# Side-chain replacements in a minibinder against GreA

The binder covered a patch of strands, loops and short helical segments on the bacterial transcription elongation factor GreA, where hydrophobic side chains lay alongside acidic ones. All structures and binding effects described here were computed, not measured.

Target: MAKKIILTKEAREELNNEYRHLIDVERPEIIEKLQLARSQGDLSENADYDAARDRQAQIESRISEIESIFQNSIGAEESEDDSSKISIGCVVSFKEIETGFEGKVKIIGNIGADPMAEIPSVSNESPLGKALLGHSEGEEVNVASEEPYAIKILNFKR

Starting binder: PSIPALARRLRRAFEAGLSAEVVRRLRRALPPQHYRTFDRVARMFNRGEGSPEDYENFVRWLRWEGINPARYVALSQ

Each mutant was made from, and compared with, the baseline, meaning the best design up to that point.

## p.Asn57Ala and p.Arg63Leu

Both replacements lay in binder helix 4. Asn57 had grazed target Pro115 and Met116, while Arg63 had formed a salt bridge with target Glu96 and packed against Tyr149. With both replaced, predicted binding was compromised. Ala57 only brushed Pro115, Leu63 had no stable contact, and binder Gln33 left target Asn110. Lost reach or lost charge could have been responsible.

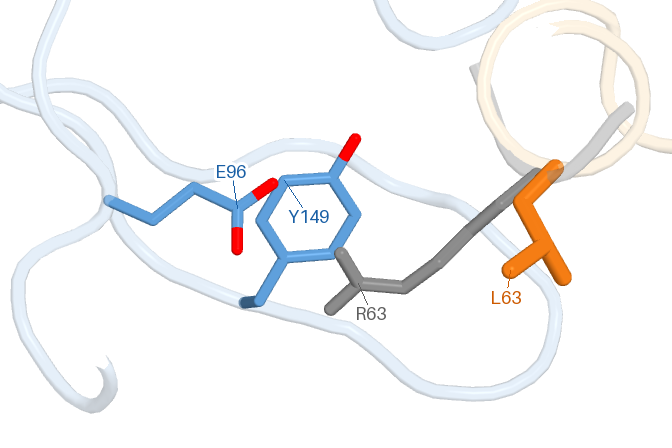
p.Arg63Leu beside target Glu96 and Tyr149, with the old side chain gray, the new one orange and target residues blue. In every panel, a dashed line is a polar contact in that particular model; the discussion ignores those that don't recur across predictions.

## p.Val23Ile

Val23, in binder helix 2, had no stable target contact. The mutant complex was likely no different in strength from the baseline. Ile23 also stayed clear of the target, although binder Gln33 and Phe58 lost their packing on target Asn110 and Pro115, respectively.

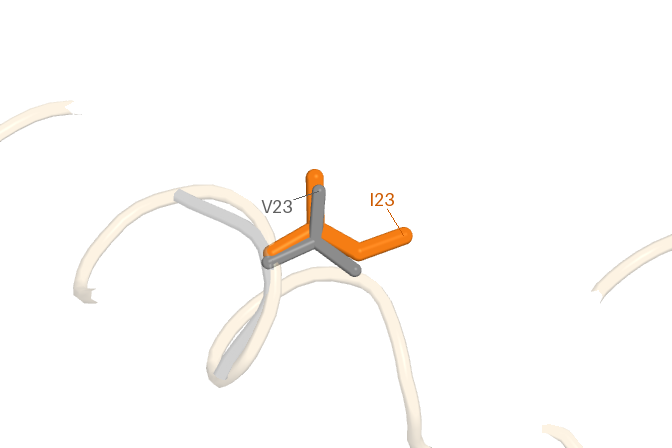
p.Val23Ile, with the old binder overlaid on the new pose and no target residue close enough to draw.

## p.Phe58Tyr, p.Trp64Lys and p.Glu65Ala

In binder helix 4, Phe58 had rested on target Pro115 and Met116, and Trp64 on Phe94, Val105, Pro120, Val122 and Leu128. Glu65 had packed against target Val122 and hydrogen-bonded to the Ser123 backbone. The mutant was predicted to be a far weaker binder. No reliable pose emerged. A charged lysine among hydrophobic residues was a plausible cause, but was not tested alone.

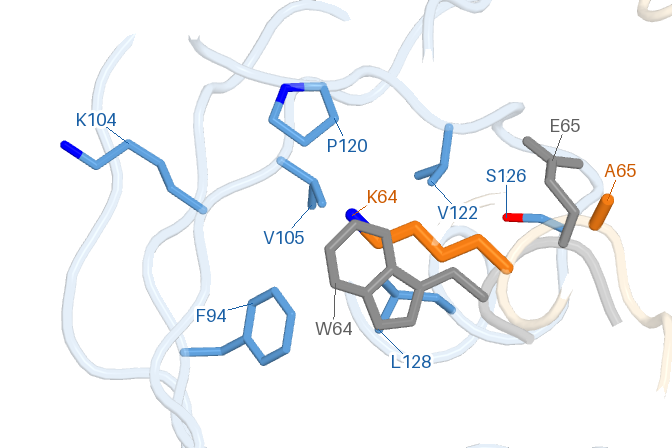
p.Trp64Lys and p.Glu65Ala overlaid on the earlier pose, near target Phe94, Val105, Pro120, Val122 and Leu128.

## p.Asn46Gln and p.Asn57Gln

Asn46, in binder helix 3, had no steady contact, and Asn57 had lightly touched target Pro115 and Met116. The mutant gained predicted affinity and became the baseline. Gln46 remained off the interface and binder Gln33 left target Asn110, but Gln57 hydrogen-bonded to the Pro115 backbone. Its extra methylene probably brought the amide within reach, although the two replacements were not separated here.

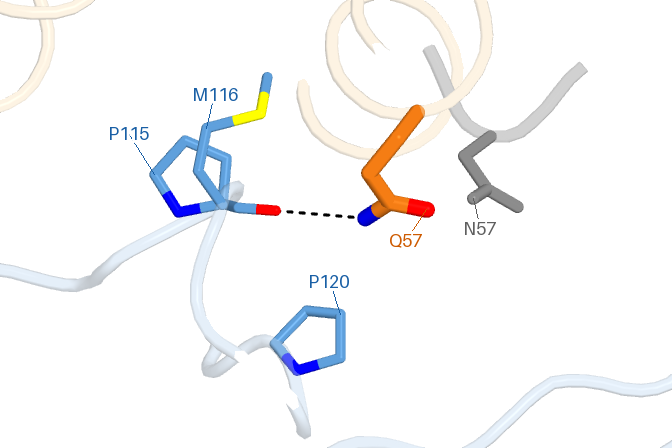
p.Asn57Gln beside target Pro115, Met116 and Pro120.

## p.Glu65Asp

Binder Glu65 had engaged target Val122 and the Ser123 backbone. Shortening it left predicted binding essentially untouched. Asp65 only skimmed target Ser126 and Pro127, and binder His34 lost its contacts with Gly112 and Ala113. These interactions were apparently dispensable in this design.

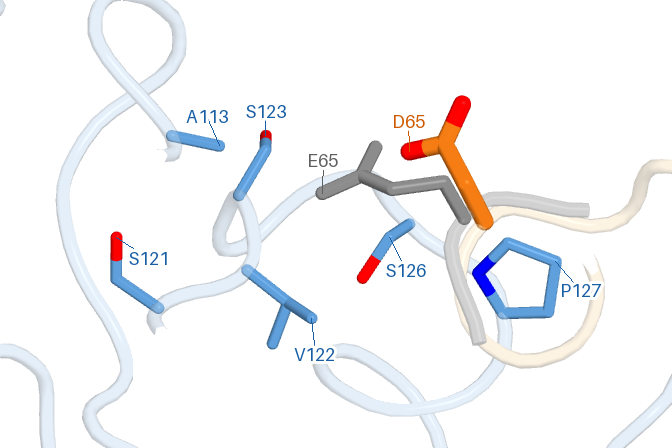
p.Glu65Asp near target Val122, Ser123, Ser126 and Pro127.

## p.His34Leu

His34, in binder helix 3, had packed against target Gly112 and Ala113 and hydrogen-bonded to the Ala113 backbone. The mutant complex was predicted to be tighter, and this became the baseline. Leu34 hardly reached Ala113, but binder Arg36 now packed against target Ile63 and Glu67. Local contacts did not explain the gain, which may have reflected a shift of the helix.

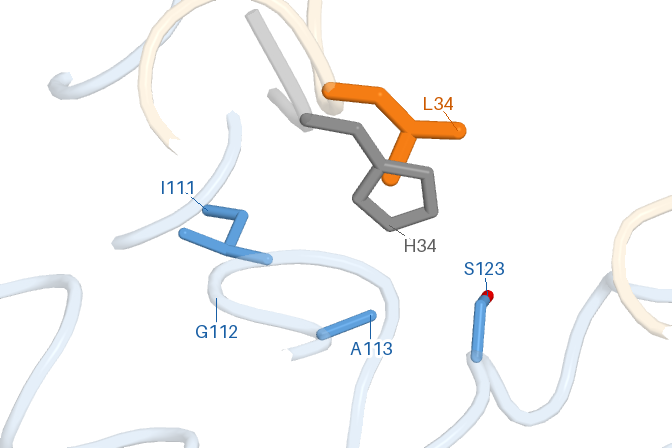
p.His34Leu near target Ile111, Gly112, Ala113 and Ser123.

## p.Gln33Glu

Gln33, in binder helix 3, had made glancing contact with target Tyr19, Arg20 and Asn110. The mutant was no different from the baseline in predicted binding. Glu33 packed against Arg20 and formed a salt bridge with it, perhaps gaining too little to offset the cost of shedding water.

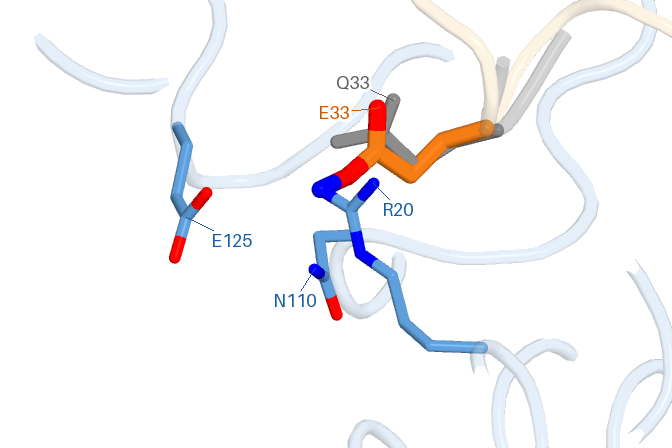
p.Gln33Glu near target Arg20, Asn110 and Glu125.

## p.Val23Ile and p.Ala42Ser

Neither Val23 nor Ala42, in binder helices 2 and 3, had steadily touched the target. The mutant kept its predicted affinity. Both new residues also lay outside the interface, where modest changes probably mattered little.

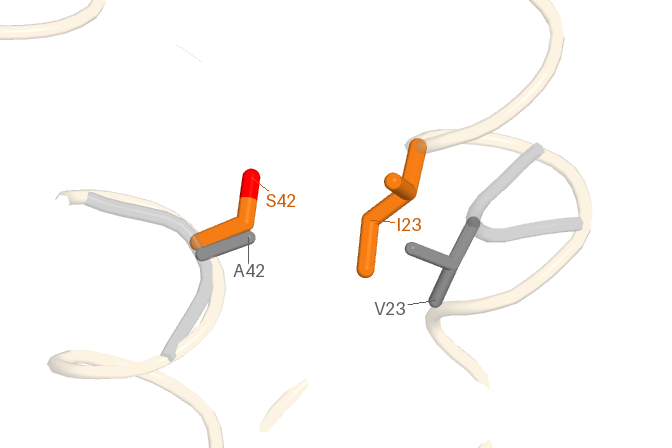
p.Val23Ile and p.Ala42Ser, with the old binder overlaid on the new pose and no target residue close enough to draw.

## p.Arg63Leu and p.Asn68Ser

Binder Arg63 had engaged target Glu96 and Tyr149, while Asn68, in the loop after helix 4, had grazed target Glu146 and Glu147. Replacing both left modelled binding about the same. Ser68 retained the light contacts, and Leu63 packed against Tyr149 without a salt bridge. The charge thus seemed optional here, possibly because the packing survived, unlike in the earlier Leu63 mutant.

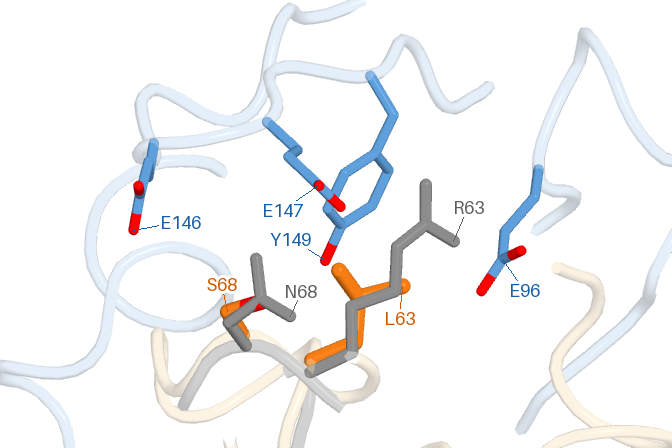
p.Arg63Leu and p.Asn68Ser near target Glu96, Glu146, Glu147 and Tyr149.

## p.Leu34Tyr and p.Glu65Asp

Binder Leu34 had just reached target Ala113, and Glu65 had engaged Val122 and the Ser123 backbone. The mutant complex was predicted to be looser than the baseline. Tyr34 packed against Ala113, while Asp65 lacked the hydrogen bond and only brushed target Val122, Ser126 and Pro127. Since Asp65 had been tolerated in an earlier baseline, the bulky tyrosine or the combination was the likelier cause.

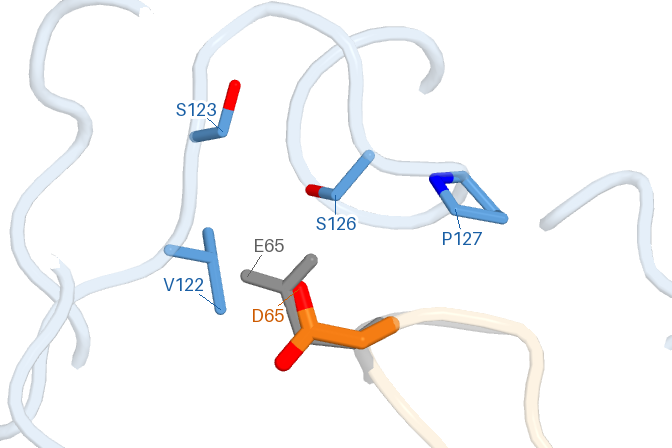
p.Glu65Asp near target Val122, Ser123, Ser126 and Pro127, with the old binder overlaid on the new pose.

## p.Val23Ile, p.Gln33Glu and p.Ala42Ser

Of these binder residues, only Gln33 had touched the target, lightly, at Tyr19, Arg20 and Asn110. The mutant was expected to bind about as well as the baseline. Ile23 and Ser42 made no steady contact, while Glu33 packed against target Tyr19, Arg20 and Ile111 and again paired its charge with Arg20. This patch apparently offered little reward.

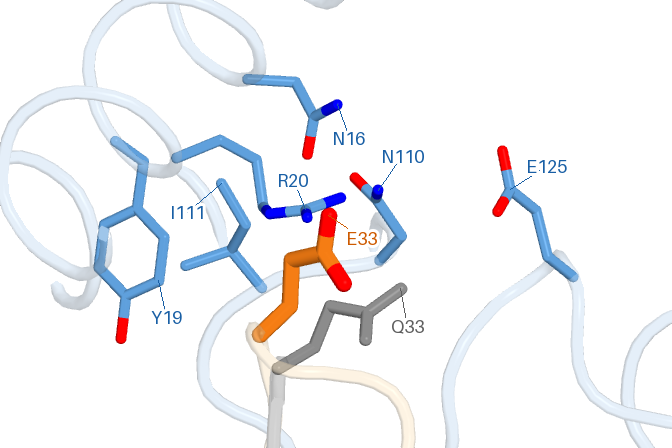
p.Gln33Glu near target Tyr19, Arg20, Asn110 and Ile111.

## p.Arg60Leu, p.Arg63His and p.Glu65Arg

Along binder helix 4, Arg60 had rested on target Phe101, Arg63 had engaged Glu96 and Tyr149, and Glu65 had contacted Val122 and Ser123. The mutant lost a great deal of predicted affinity. Its pose could not be assigned with confidence. Removing both arginines near Glu96, or reversing the charge at position 65, may have disrupted the fit.

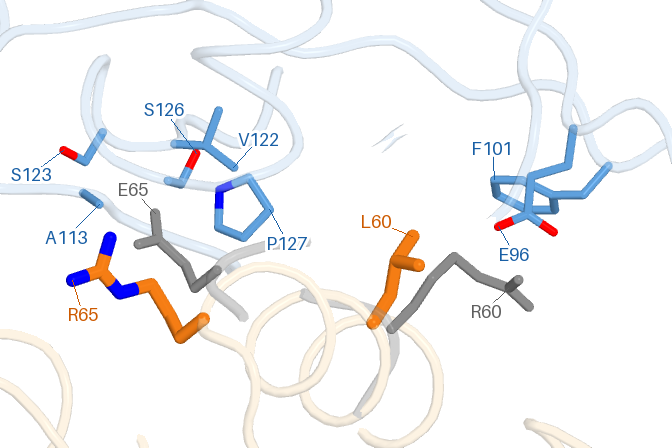
p.Glu65Arg and p.Arg60Leu overlaid on the earlier pose, near target Glu96, Phe101, Val122 and Ser123.

## p.Phe58Ile and p.Arg63Gln

Binder Phe58 now only skimmed target Pro115 and Met116, while Arg63 engaged Glu96 and Tyr149. With both replaced, binding would probably have been unaffected. Ile58 packed against Pro115 and Met116, and binder Gln57 lost its packing on Met116. Gln63 retained Tyr149 without the salt bridge, again suggesting that this charge was dispensable.

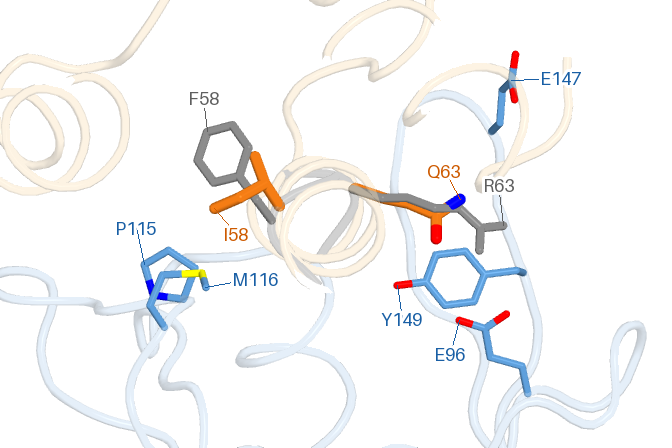
p.Arg63Gln and p.Phe58Ile near target Glu96, Pro115, Met116 and Tyr149.

## p.Ser2Thr, p.Ala13Lys and p.Gln33Glu

Binder Ser2, in the N-terminal loop, and Ala13, in helix 1, had no stable contacts; Gln33 had grazed target Tyr19, Arg20 and Asn110. The modelled complex was tighter, and the mutant became the baseline. Thr2 and Lys13 stayed off the interface, and Glu33 only brushed Asn110. Binder Arg36 gave up target Ile63 and a salt bridge with Glu60, moved away from the like-charged Arg27, and paired with Glu18. This rearrangement may have helped, but no single replacement could be credited, and Glu33 alone had been neutral.

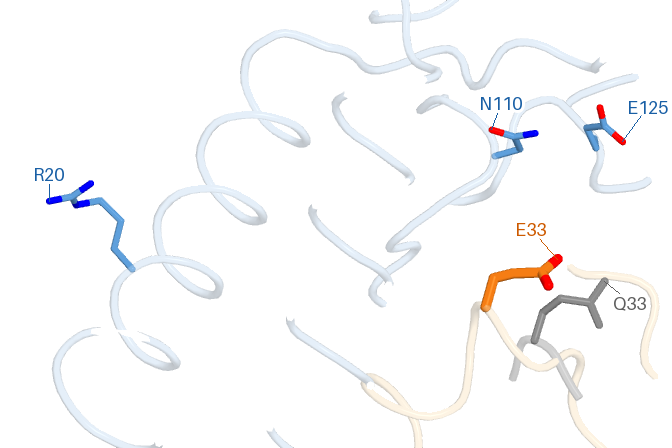
p.Gln33Glu near target Arg20, Asn110 and Glu125.

## p.Gln57Asn

Gln57, in binder helix 4, had by now packed against target Met116 and Pro120. The mutant was a much weaker binder in the prediction. Asn57 scarcely reached Met116, and new packing there by binder Val41 did not compensate. Side-chain length probably mattered, consistent with the earlier Ala57 and Gln57 mutants, although the contacts did not fully explain so large a loss.

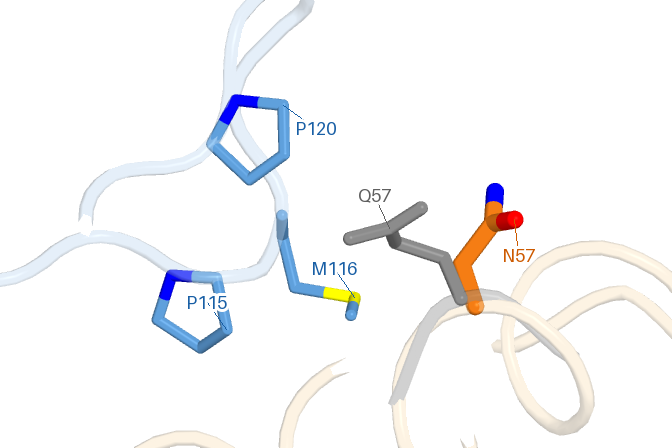
p.Gln57Asn beside target Pro115, Met116 and Pro120.

## p.Phe58Tyr

Binder Phe58 had lightly touched target Pro115 and Met116. The mutant retained its predicted affinity. Tyr58 made the same marginal contacts, suggesting room for a hydroxyl and pointing to positions 64 and 65 in the earlier loss involving Tyr58.

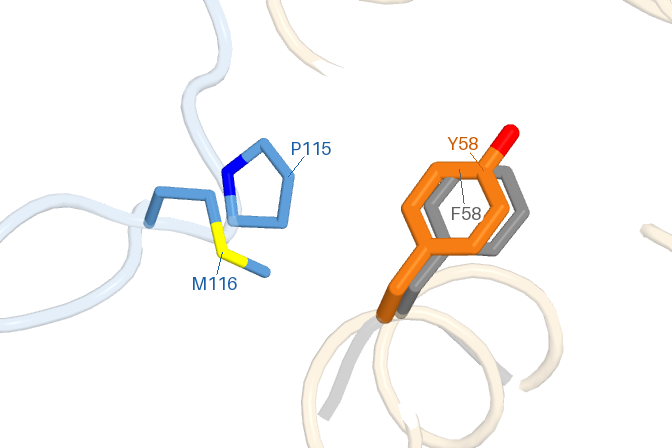
p.Phe58Tyr beside target Pro115 and Met116.

## The resulting design

The best design carried p.Ser2Thr, p.Ala13Lys, p.Gln33Glu, p.His34Leu, p.Asn46Gln and p.Asn57Gln. It was predicted to bind far better than the starting binder, with a confidently modelled interface.

Final binder: PTIPALARRLRRKFEAGLSAEVVRRLRRALPPELYRTFDRVARMFQRGEGSPEDYEQFVRWLRWEGINPARYVALSQ

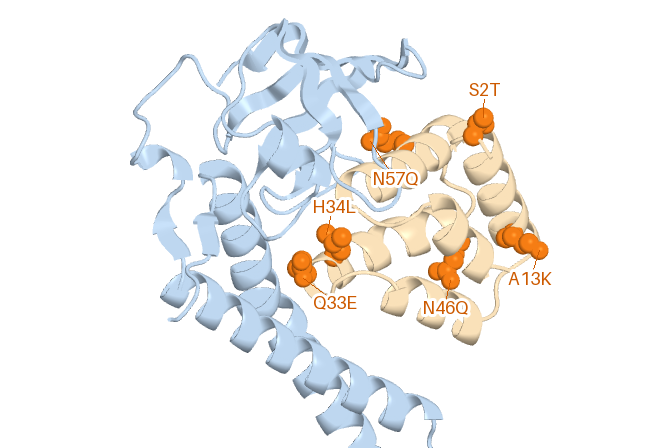
The final complex, with the target pale blue, the binder pale orange and side chains differing from the start as orange spheres.

## What the predictions favored

Binder helices 3 and 4 carried the interface. Large aromatic side chains occupied its hydrophobic center: Trp64 against target Phe94, Val105, Pro120, Val122 and Leu128, and Trp61 against Ala113 and Pro115. Both also hydrogen-bonded to the target backbone, as did binder Thr37, while Met44 and Asp54 covered target Met116. Binder arginines 36, 40 and 71 paired with target Glu18, Asp114 and Glu146, respectively, and arginines 60 and 63 with Glu96. Most of these residues were never replaced individually, so their roles were inferred from contacts.

The predictions favored the reach of glutamine at binder position 57 and leucine over histidine at 34. Position 58 accepted phenylalanine, tyrosine or isoleucine, and position 63 tolerated leucine or glutamine when packing on target Tyr149 persisted. A salt bridge from position 33 brought no evident benefit. The clearest thing to avoid was shortening Gln57. Also disfavored, though tested only as combinations, were Tyr34 with Asp65, the set placing lysine at 64, and the loss of arginines 60 and 63 together with charge reversal at 65.